# Redesigning a minibinder against serine O-acetyltransferase

The target was serine O-acetyltransferase from Bacteroidota.

Target sequence: MCYPIDKYFIIDIHTKLGKGVQLAHPYSTILNAESIGENLYVNHLVTVGEKNGKKPRLGDNVQLHAGCMIIGGITIGSNVEIGAGAVVVKDVPNNAIVVGNPSRVIAYKS

Starting binder sequence: DDSDHWRIDEVEFDDEDERMEMTITALNAGRTYDLVARANSGGQFVIYLPPDPDDGDARVVDDDDFPDDDDPDALTLRFARR

The two are predicted to dock like this:
Amino acid sequence: MCYPIDKYFIIDIHTKLGKGVQLAHPYSTILNAESIGENLYVNHLVTVGEKNGKKPRLGDNVQLHAGCMIIGGITIGSNVEIGAGAVVVKDVPNNAIVVGNPSRVIAYKS
Amino acid sequence: DDSDHWRIDEVEFDDEDERMEMTITALNAGRTYDLVARANSGGQFVIYLPPDPDDGDARVVDDDDFPDDDDPDALTLRFARR
Repeated sequence: MCYPIDKYFIIDIHTKLGKGVQLAHPYSTILNAESIGENLYVNHLVTVGEKNGKKPRLGDNVQLHAGCMIIGGITIGSNVEIGAGAVVVKDVPNNAIVVGNPSRVIAYKS
Repeated sequence: DDSDHWRIDEVEFDDEDERMEMTITALNAGRTYDLVARANSGGQFVIYLPPDPDDGDARVVDDDDFPDDDDPDALTLRFARR
């Protein structure tokens, strides 16, 4: 009998995670943050990770699209959308929509 | 595709045993699972979806279906089901 590839995601033991996280195909996603607020939306292949011993802090209502990376002791504001494949290594203000590598703000949500 | 969407309803960390207790809902089926995960040697909780009761790191745990005394981890699971 063939077995299917297991579907899993990883949370670091020290990640403070708020309520209401929505996971859409969260395969190989790693959540390693100082804190993540409420209502995170996260896809597959997302890496939230530390750099130089410092972890990201994410606000409420953040959306992390497939393959994006949030790395280091940075702050991601609330109501932020991080586009697929974006590499974020600098702070992101509230309500921002961010894309690219290196990442940049391309719009703000109403 | 909505067939593989989940919501984490609650998360608690039990400092005494390095365990995470989680309530998670499969959004397509509307079914809620109670999970217990222990950190691996790398300090990570590995959460399988859908939950697999045979996995020692994350399990589907029903409040009424507690495994009896033949499970070497049965005492820990009983406290996790509060």

All structures and outcomes described here were predicted by computation, and none was measured.

## 1. H5E/I8H/V11F

In the H5E/I8H/V11F variant, the binder's predicted hold on the target was far weaker than that of the starting design, which remained the baseline. All three changes lay in the binder's first strand. There, I8 had made backbone hydrogen bonds with target G20 and V21 while its side chain rested against target V21 and L23. Binder H5 had leaned on target A24, and V11 had grazed target L17.

The variant could not be placed reliably on the target. A polar histidine may suit the hydrophobic surroundings of position 8 poorly, though the other changes could share the blame.

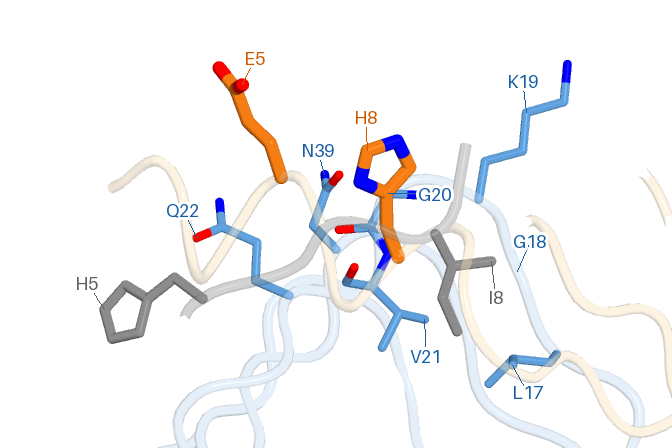
Binder changes I8H and H5E, with the variant laid onto the earlier pose, showing old side chains in gray, new ones in orange and target residues, including G20, V21 and Q22, in blue. In every panel, a dashed line is a polar contact in that particular model; the discussion ignores those that don't recur across predictions.

## 2. F13I/D15P/P53L/P67A

The F13I/D15P/P53L/P67A changes boosted predicted affinity, and this variant became the baseline. At binder position 13, in the first strand, isoleucine kept the contact that phenylalanine had made with the target's own I13. In the following loop, binder D15 had lacked a lasting partner, whereas proline joined the packing around that same target residue. Loop positions 53 and 67 made no consistent contact before or after.

Trading a carboxylate for a nonpolar ring beside an isoleucine is a plausible source of the gain, but D15P was not tested alone.

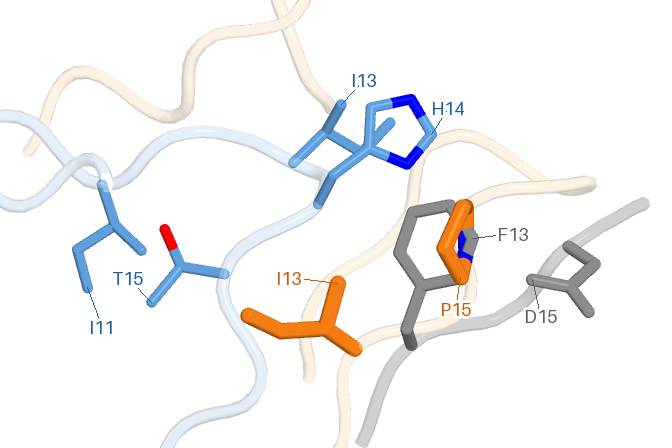
Binder changes F13I and D15P beside target I11, I13, H14 and T15.

## 3. R7M/I8W/G43H

Variant R7M/I8W/G43H was predicted to be strongly affinity-lowering and was dropped. In the baseline, binder R7 lay against target G20, I8 paired with target G20 and V21, and loop residue G43 bonded to the backbone of target I13.

No convincing bound arrangement emerged. Tryptophan is hydrophobic but may be too bulky for the space I8 occupied, and the loop may need glycine's conformational freedom at position 43.

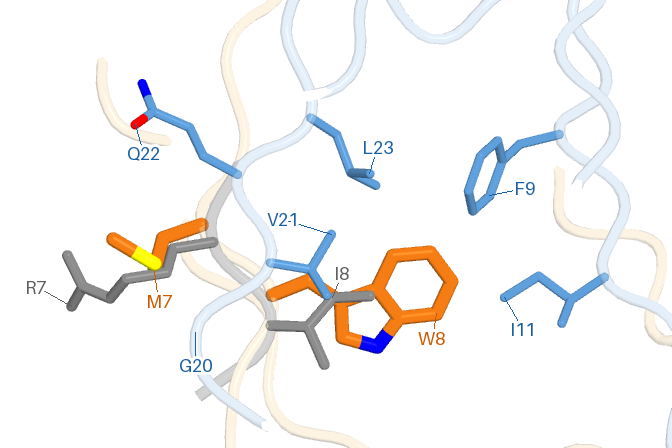
Binder changes I8W and R7M with target F9, I11 and G20 through L23.

## 4. D9E/A39E

With D9E/A39E introduced, computed affinity fell sharply, and the baseline stood. Lengthening the acid at binder position 9 left its glancing contacts with target K19 and G20 as they were. At loop position 39, glutamate pressed against target I13, which alanine had only brushed, while binder E18 lost its packing there.

The new carboxylate may have displaced or repelled E18, putting extra charge beside a hydrophobic side chain that could not compensate for it.

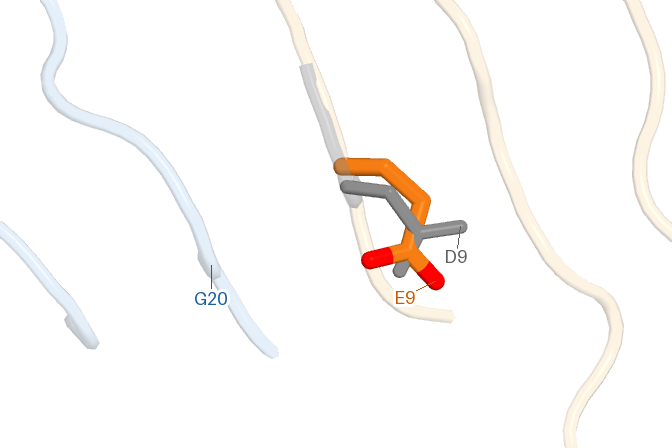
Binder change D9E next to target G20.

## 5. I8R/F45M/V46K

Built from the baseline, I8R/F45M/V46K was predicted to be much the weaker binder and was not kept. It altered both strands that pair with the target. Besides I8 in the first strand, it replaced fourth-strand residues F45, which bonded to the backbone of target I11 and covered target I13, and V46, which sat against target Y8 and I10.

The modelled complex was too uncertain to read new contacts from. A charge at position 8, facing target V21 and L23, is a reasonable suspect.

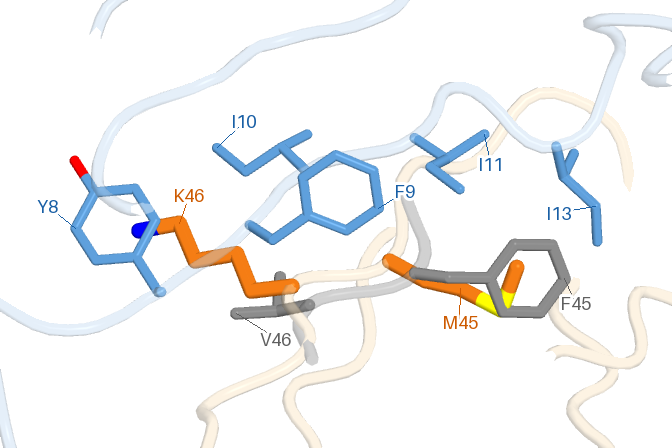
Binder changes F45M and V46K with target Y8 through I11 and I13.

## 6. I13K/G43Y/V46L

In the I13K/G43Y/V46L variant, the modelled hold on the target was far weaker, so the baseline was retained. Binder K13 gave up packing against target I13 and instead hydrogen-bonded to the backbone of target I13 and T15. Nearby, binder V11 lost its packing with target L17. Binder Y43 preserved the loop's backbone bond and added contact with target I13, while L46 met the same partners as valine.

The new polar bonds may have been poor compensation for the hydrophobic contact lost along the first strand.

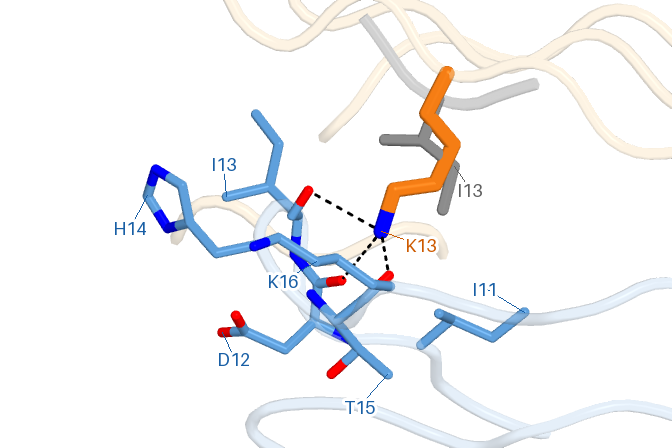
Binder change I13K beside target residues I11 through K16.

## 7. D4F/P15D/Q44M/Y48I

The D4F/P15D/Q44M/Y48I changes severely compromised predicted affinity and were discarded. Binder D4, in the loop before the first strand, had packed against target H25 and Y27 and hydrogen-bonded to both, reaching H25 backbone to backbone. Phenylalanine kept none of this and only skimmed target A24. Binder R7 also lost its packing with target G20.

Elsewhere, binder I48 retained target Y8 but let go of K7, M44 still met target I10, and D15 touched target I13 and H14. The loss of the network around D4 was the most conspicuous damage, although its share of the cost is unknown.

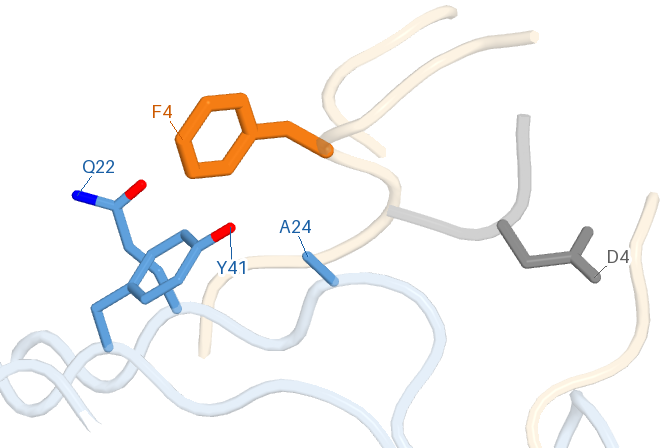
Binder change D4F, with the old binder laid onto the new pose, near target Q22, A24 and Y41.

## 8. R7G/L49W/F66I

Variant R7G/L49W/F66I came out as strongly affinity-lowering in the prediction, leaving the baseline in place. In the loop after the fourth strand, binder W49 made a backbone bond with target K7 but lay against target P26 and Y27, abandoning leucine's partner, F9. Binder G7 lost arginine's contact with target G20 and scarcely reached Q22. Position 66 stayed out of the interface.

Binder D4 and W6 also lost their packing against target Y27 and L23, respectively. The large indole may have crowded this end of the site, or glycine may have loosened the first strand.

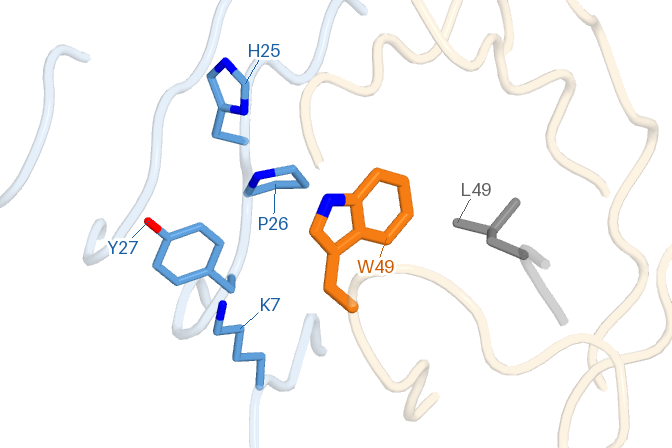
Binder change L49W, with the old binder laid onto the new pose, near target K7, H25, P26 and Y27.

## 9. E10Y/E18H/A39Y/Y48R

With E10Y/E18H/A39Y/Y48R introduced, expected affinity dropped steeply, and the variant was set aside. Binder R48 exchanged tyrosine's packing against target K7 and Y8 for a salt bridge with target D6. Binder Y39 settled onto target I13 as H18 largely withdrew from it, and Y10 had no regular partner.

Binder D4 shifted its packing from target Y27 to K7, while W6 and I8 picked up target P26 and F9, respectively. These mixed contacts do not readily explain so large a loss, though a bigger residue at 39 again coincided with poorer contact from 18.

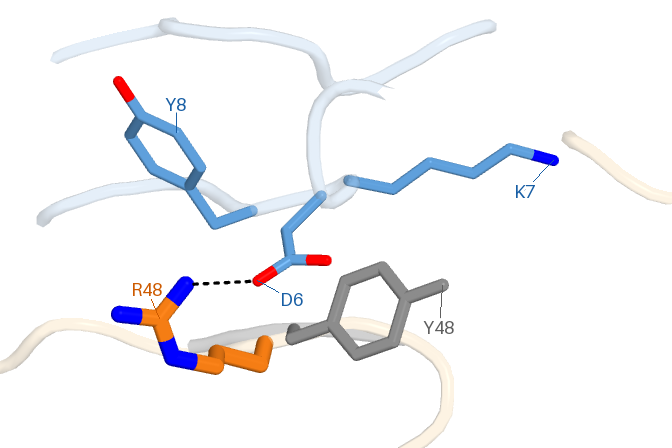
Binder change Y48R with target D6, K7 and Y8.

## 10. S3A/P15D/L27F

Against the baseline, S3A/P15D/L27F was modelled as by far the weaker binder and went no further. Binder A3 lost serine's faint contact with target H25, and F27 lay against target Q22 as leucine had. Binder D15 touched target I13 and H14, and W6 gained target P26 and Y27.

The contacts alone do not account for the result. Restoring aspartate at 15 may have cost the loop its proline rigidity and returned a charge to a nonpolar patch, which would agree with variants 2 and 7.

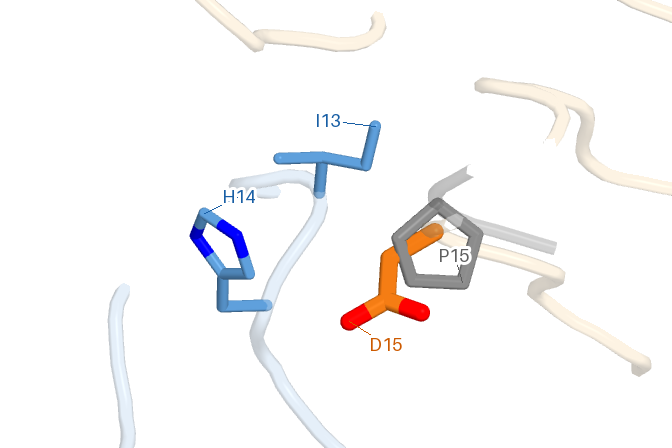
Binder change P15D beside target I13 and H14.

## 11. E10G/P15K/E18S/F45M

In the E10G/P15K/E18S/F45M variant, the predicted grip on the target was much weaker, and the baseline was unchanged. Binder K15 contacted target H14 instead of I13, and the short S18 hardly reached that isoleucine. Binder G10 lost a marginal contact with target K19, and Y48 came off target K7.

Binder M45 kept its backbone bond and packed against target I11 and I13, and A39 gained contact with the latter. Even so, replacing P15, E18 and F45 together probably left target I13 less snugly enclosed.

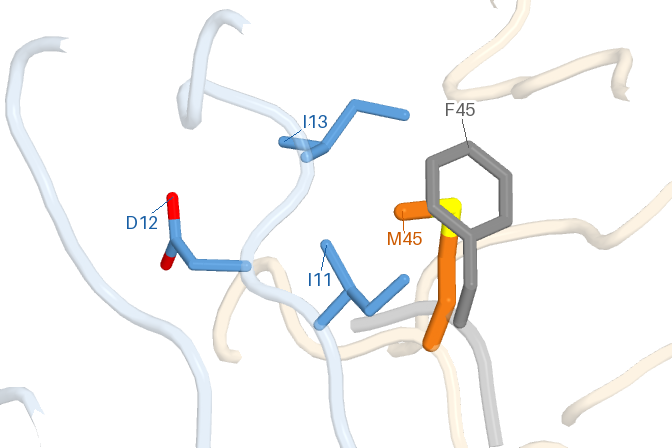
Binder change F45M with target I11, D12 and I13.

## 12. V46R/Y48G/D55N

The V46R/Y48G/D55N changes raised computed affinity and were carried forward as the new baseline. Binder R46 lay against target Y8 and I10, as valine had; arginine's long aliphatic stem and flat guanidinium group can suit such a surface. Binder G48 kept only a trace of tyrosine's contact with target K7 and Y8, and N55 had no stable partner.

No added contact explains the improvement. V46R and D55N both made a very acidic binder less negative, which might help near target D6, but that remains conjecture.

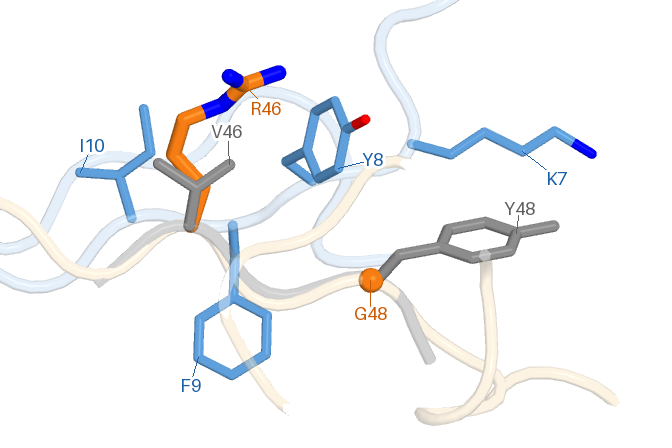
Binder changes V46R and Y48G alongside target K7, Y8, F9 and I10.

## 13. H5Q/R7I/R46M/I47L

Variant H5Q/R7I/R46M/I47L was computed to lower affinity greatly and was not adopted. Binder Q5, I7 and M46 all kept their predecessors' partners, and Q5 added a hydrogen bond to target Q22. Binder W6 also gained target P26, and D9 bonded to the backbone of target G20.

The losses were hydrophobic. Binder L47 stayed paired with target F9 but no longer reached I11, binder I8 lost its packing against target V21, and the binder's I13 parted from the target's I13. Peripheral gains apparently did not make up for a poorer central fit.

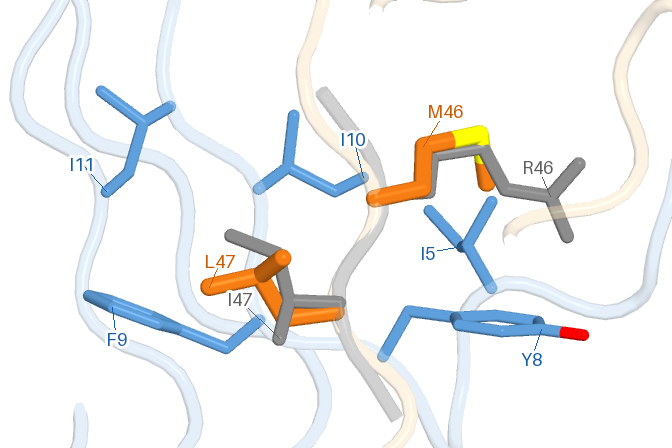
Binder changes I47L and R46M with target I5 and Y8 through I11.

## 14. E18Q/I24V/L49I

With E18Q/I24V/L49I introduced, predicted affinity fell, and the baseline stayed. Binder Q18 still rested on target I13. Binder I49 retained target F9 and P26 and made a backbone bond with K7, while binder H5 gained a hydrogen bond to target Q22.

The only visible loss was the light touch of second-strand residue I24 on target L23. That hardly explains the outcome, although shortening this side chain could also have loosened the binder's own packing.

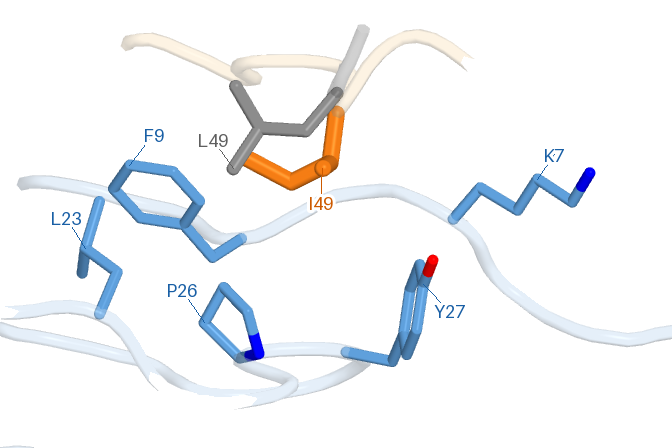
Binder change L49I among target K7, F9, L23, P26 and Y27.

## 15. V11A/L75S

Built from the baseline, V11A/L75S was predicted to be the stronger binder and replaced it. Binder A11 only grazed target L17, where valine had packed, and I47 lost contact with target I11. However, binder D9 gained a backbone-to-backbone hydrogen bond with target G20.

A smaller side chain at 11 may have let the first strand settle closer and extend its pairing. Position 75, in the binder's helix, made no persistent target contact, but an indirect contribution cannot be excluded.

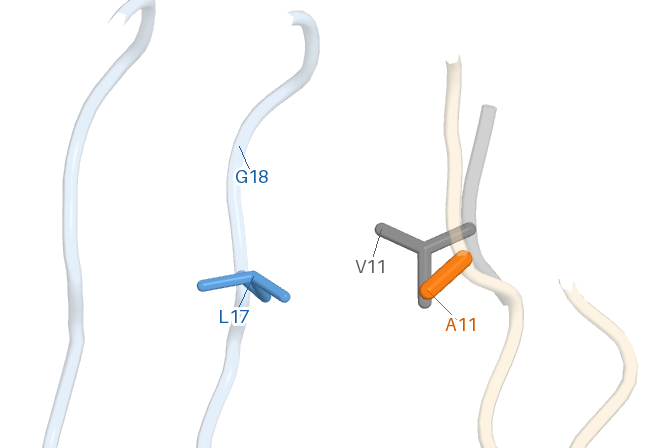
Binder change V11A beside target L17 and G18.

## 16. I47L/N55K

In the I47L/N55K variant, the computed hold on the target was far weaker, and neither change was kept. Binder L47 maintained its backbone bond and packing with target F9 and even reached I11. Binder K55 lost asparagine's slight contact with target D6, L49 came away from target P26, and H5 gained target H25.

These small shifts do not explain the size of the drop. I47L was also part of variant 13, which suggests that β-branched isoleucine supports the fourth strand better, although the change was never isolated.

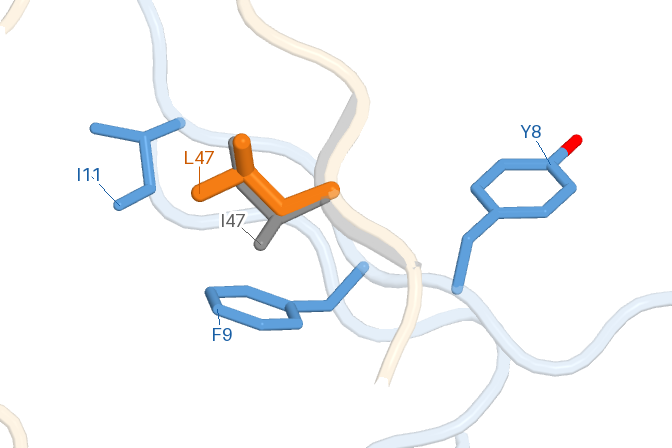
Binder change I47L with target Y8, F9 and I11.

## 17. D4T/I8Y/D9S/I13W

The D4T/I8Y/D9S/I13W changes cut predicted affinity drastically, so the baseline held. They struck contacts all along the first strand and its preceding loop. Binder D4 had engaged target H25 and Y27, I8 had nestled among target F9, V21 and L23, D9 had paired with target G20, and binder I13 had met target I13.

No dependable binding mode was found, as with every other replacement of I8. Large aromatic rings at 8 and 13 may have kept the strand from seating.

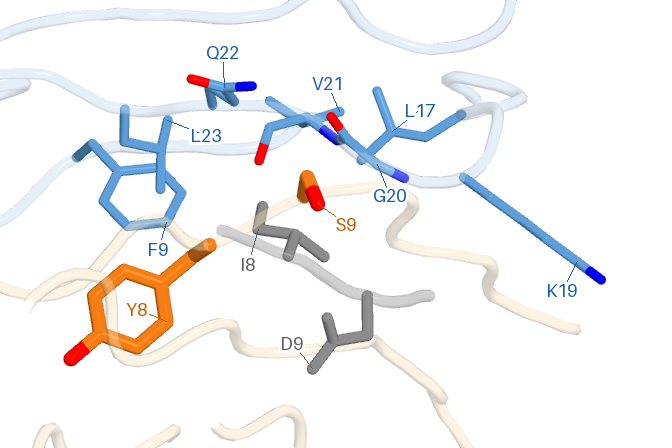
Binder changes I8Y and D9S, with the variant laid onto the earlier pose, near target F9, G20, V21 and L23.

## 18. G42K/P50N

Variant G42K/P50N was predicted to be affinity-lowering and was passed over. Neither binder loop residue had been in sustained contact with the target. Afterwards K42 still was not, and N50 only brushed target D6.

The interface offers little explanation. Glycine and proline both shape turns, so replacing them may have disturbed the loops flanking the fourth strand.

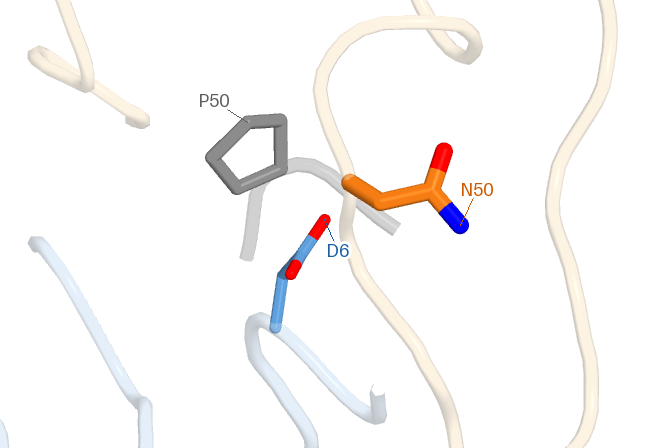
Binder change P50N, with the old binder laid onto the new pose, near target D6.

## 19. I24V/A39V

With I24V/A39V introduced, modelled affinity declined, and the baseline was kept. Binder V39 made fuller contact with target I13 than alanine had, while V24 no longer reached target L23. Binder D9 lost its backbone bond with target G20, and M20 and L49 lost their packing against target I11 and P26, respectively.

Such scattered losses suggest that the binder sat slightly differently, whether from added bulk at 39 or reduced bulk at 24.

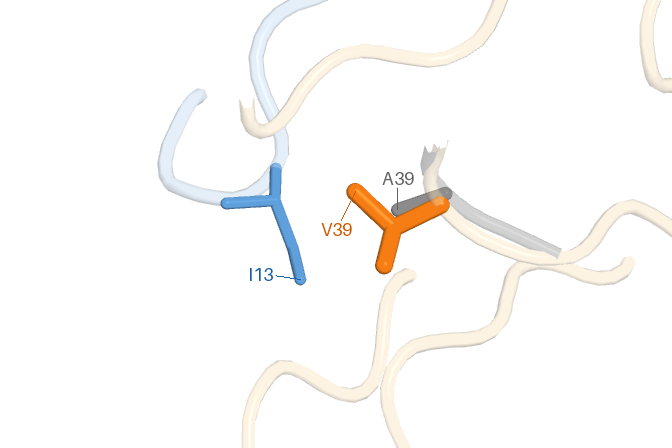
Binder change A39V next to target I13.

## The final design

The best design was variant 15, carrying V11A/F13I/D15P/V46R/Y48G/P53L/D55N/P67A/L75S relative to the start. It was predicted to bind far better than the starting design, and its interface was modelled with confidence.

Final binder sequence: DDSDHWRIDEAEIDPEDERMEMTITALNAGRTYDLVARANSGGQFRIGLPPDLDNGDARVVDDDDFADDDDPDASTLRFARR

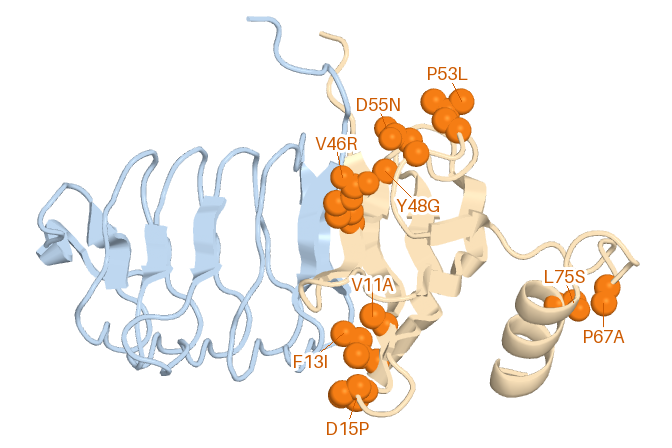
The whole final complex, with the target in pale blue, the binder in pale orange and side chains that differ from the start as orange spheres.

## What this target wants from a binder

The predictions favored backbone pairing along two stretches of the target. Binder D4, W6, I8 and D9 ran along target G20 to H25, while binder G43, F45, I47 and L49 ran along target K7 to I13. Because every variant combined changes, the preferences at single positions are inferences.

Medium-sized aliphatic side chains suited the surface around target F9, V21 and L23, with isoleucine at binder positions 8 and 47 and leucine at 49. Beside them, binder W6 covered target L23, and aspartate at 4 supplied a hydrogen bond to target Y27. Target I13 was best enclosed by binder I13, P15, E18 and F45, with small alanine at 39. The favored design also had arginine at 46 against target Y8 and I10, and needed little bulk at binder positions 11 and 48.

The predictions disfavored variants with aromatic or charged residues at binder position 8, lysine or tryptophan at 13, a charge at 15, valine at 24, larger residues at 39 or leucine at 47. The same went for those that replaced D4 or the loop residues G42, G43 and P50. An added hydrogen bond or salt bridge was no assurance of a gain, and the safer course appeared to be preserving the strand pairing and the close hydrophobic fit around it.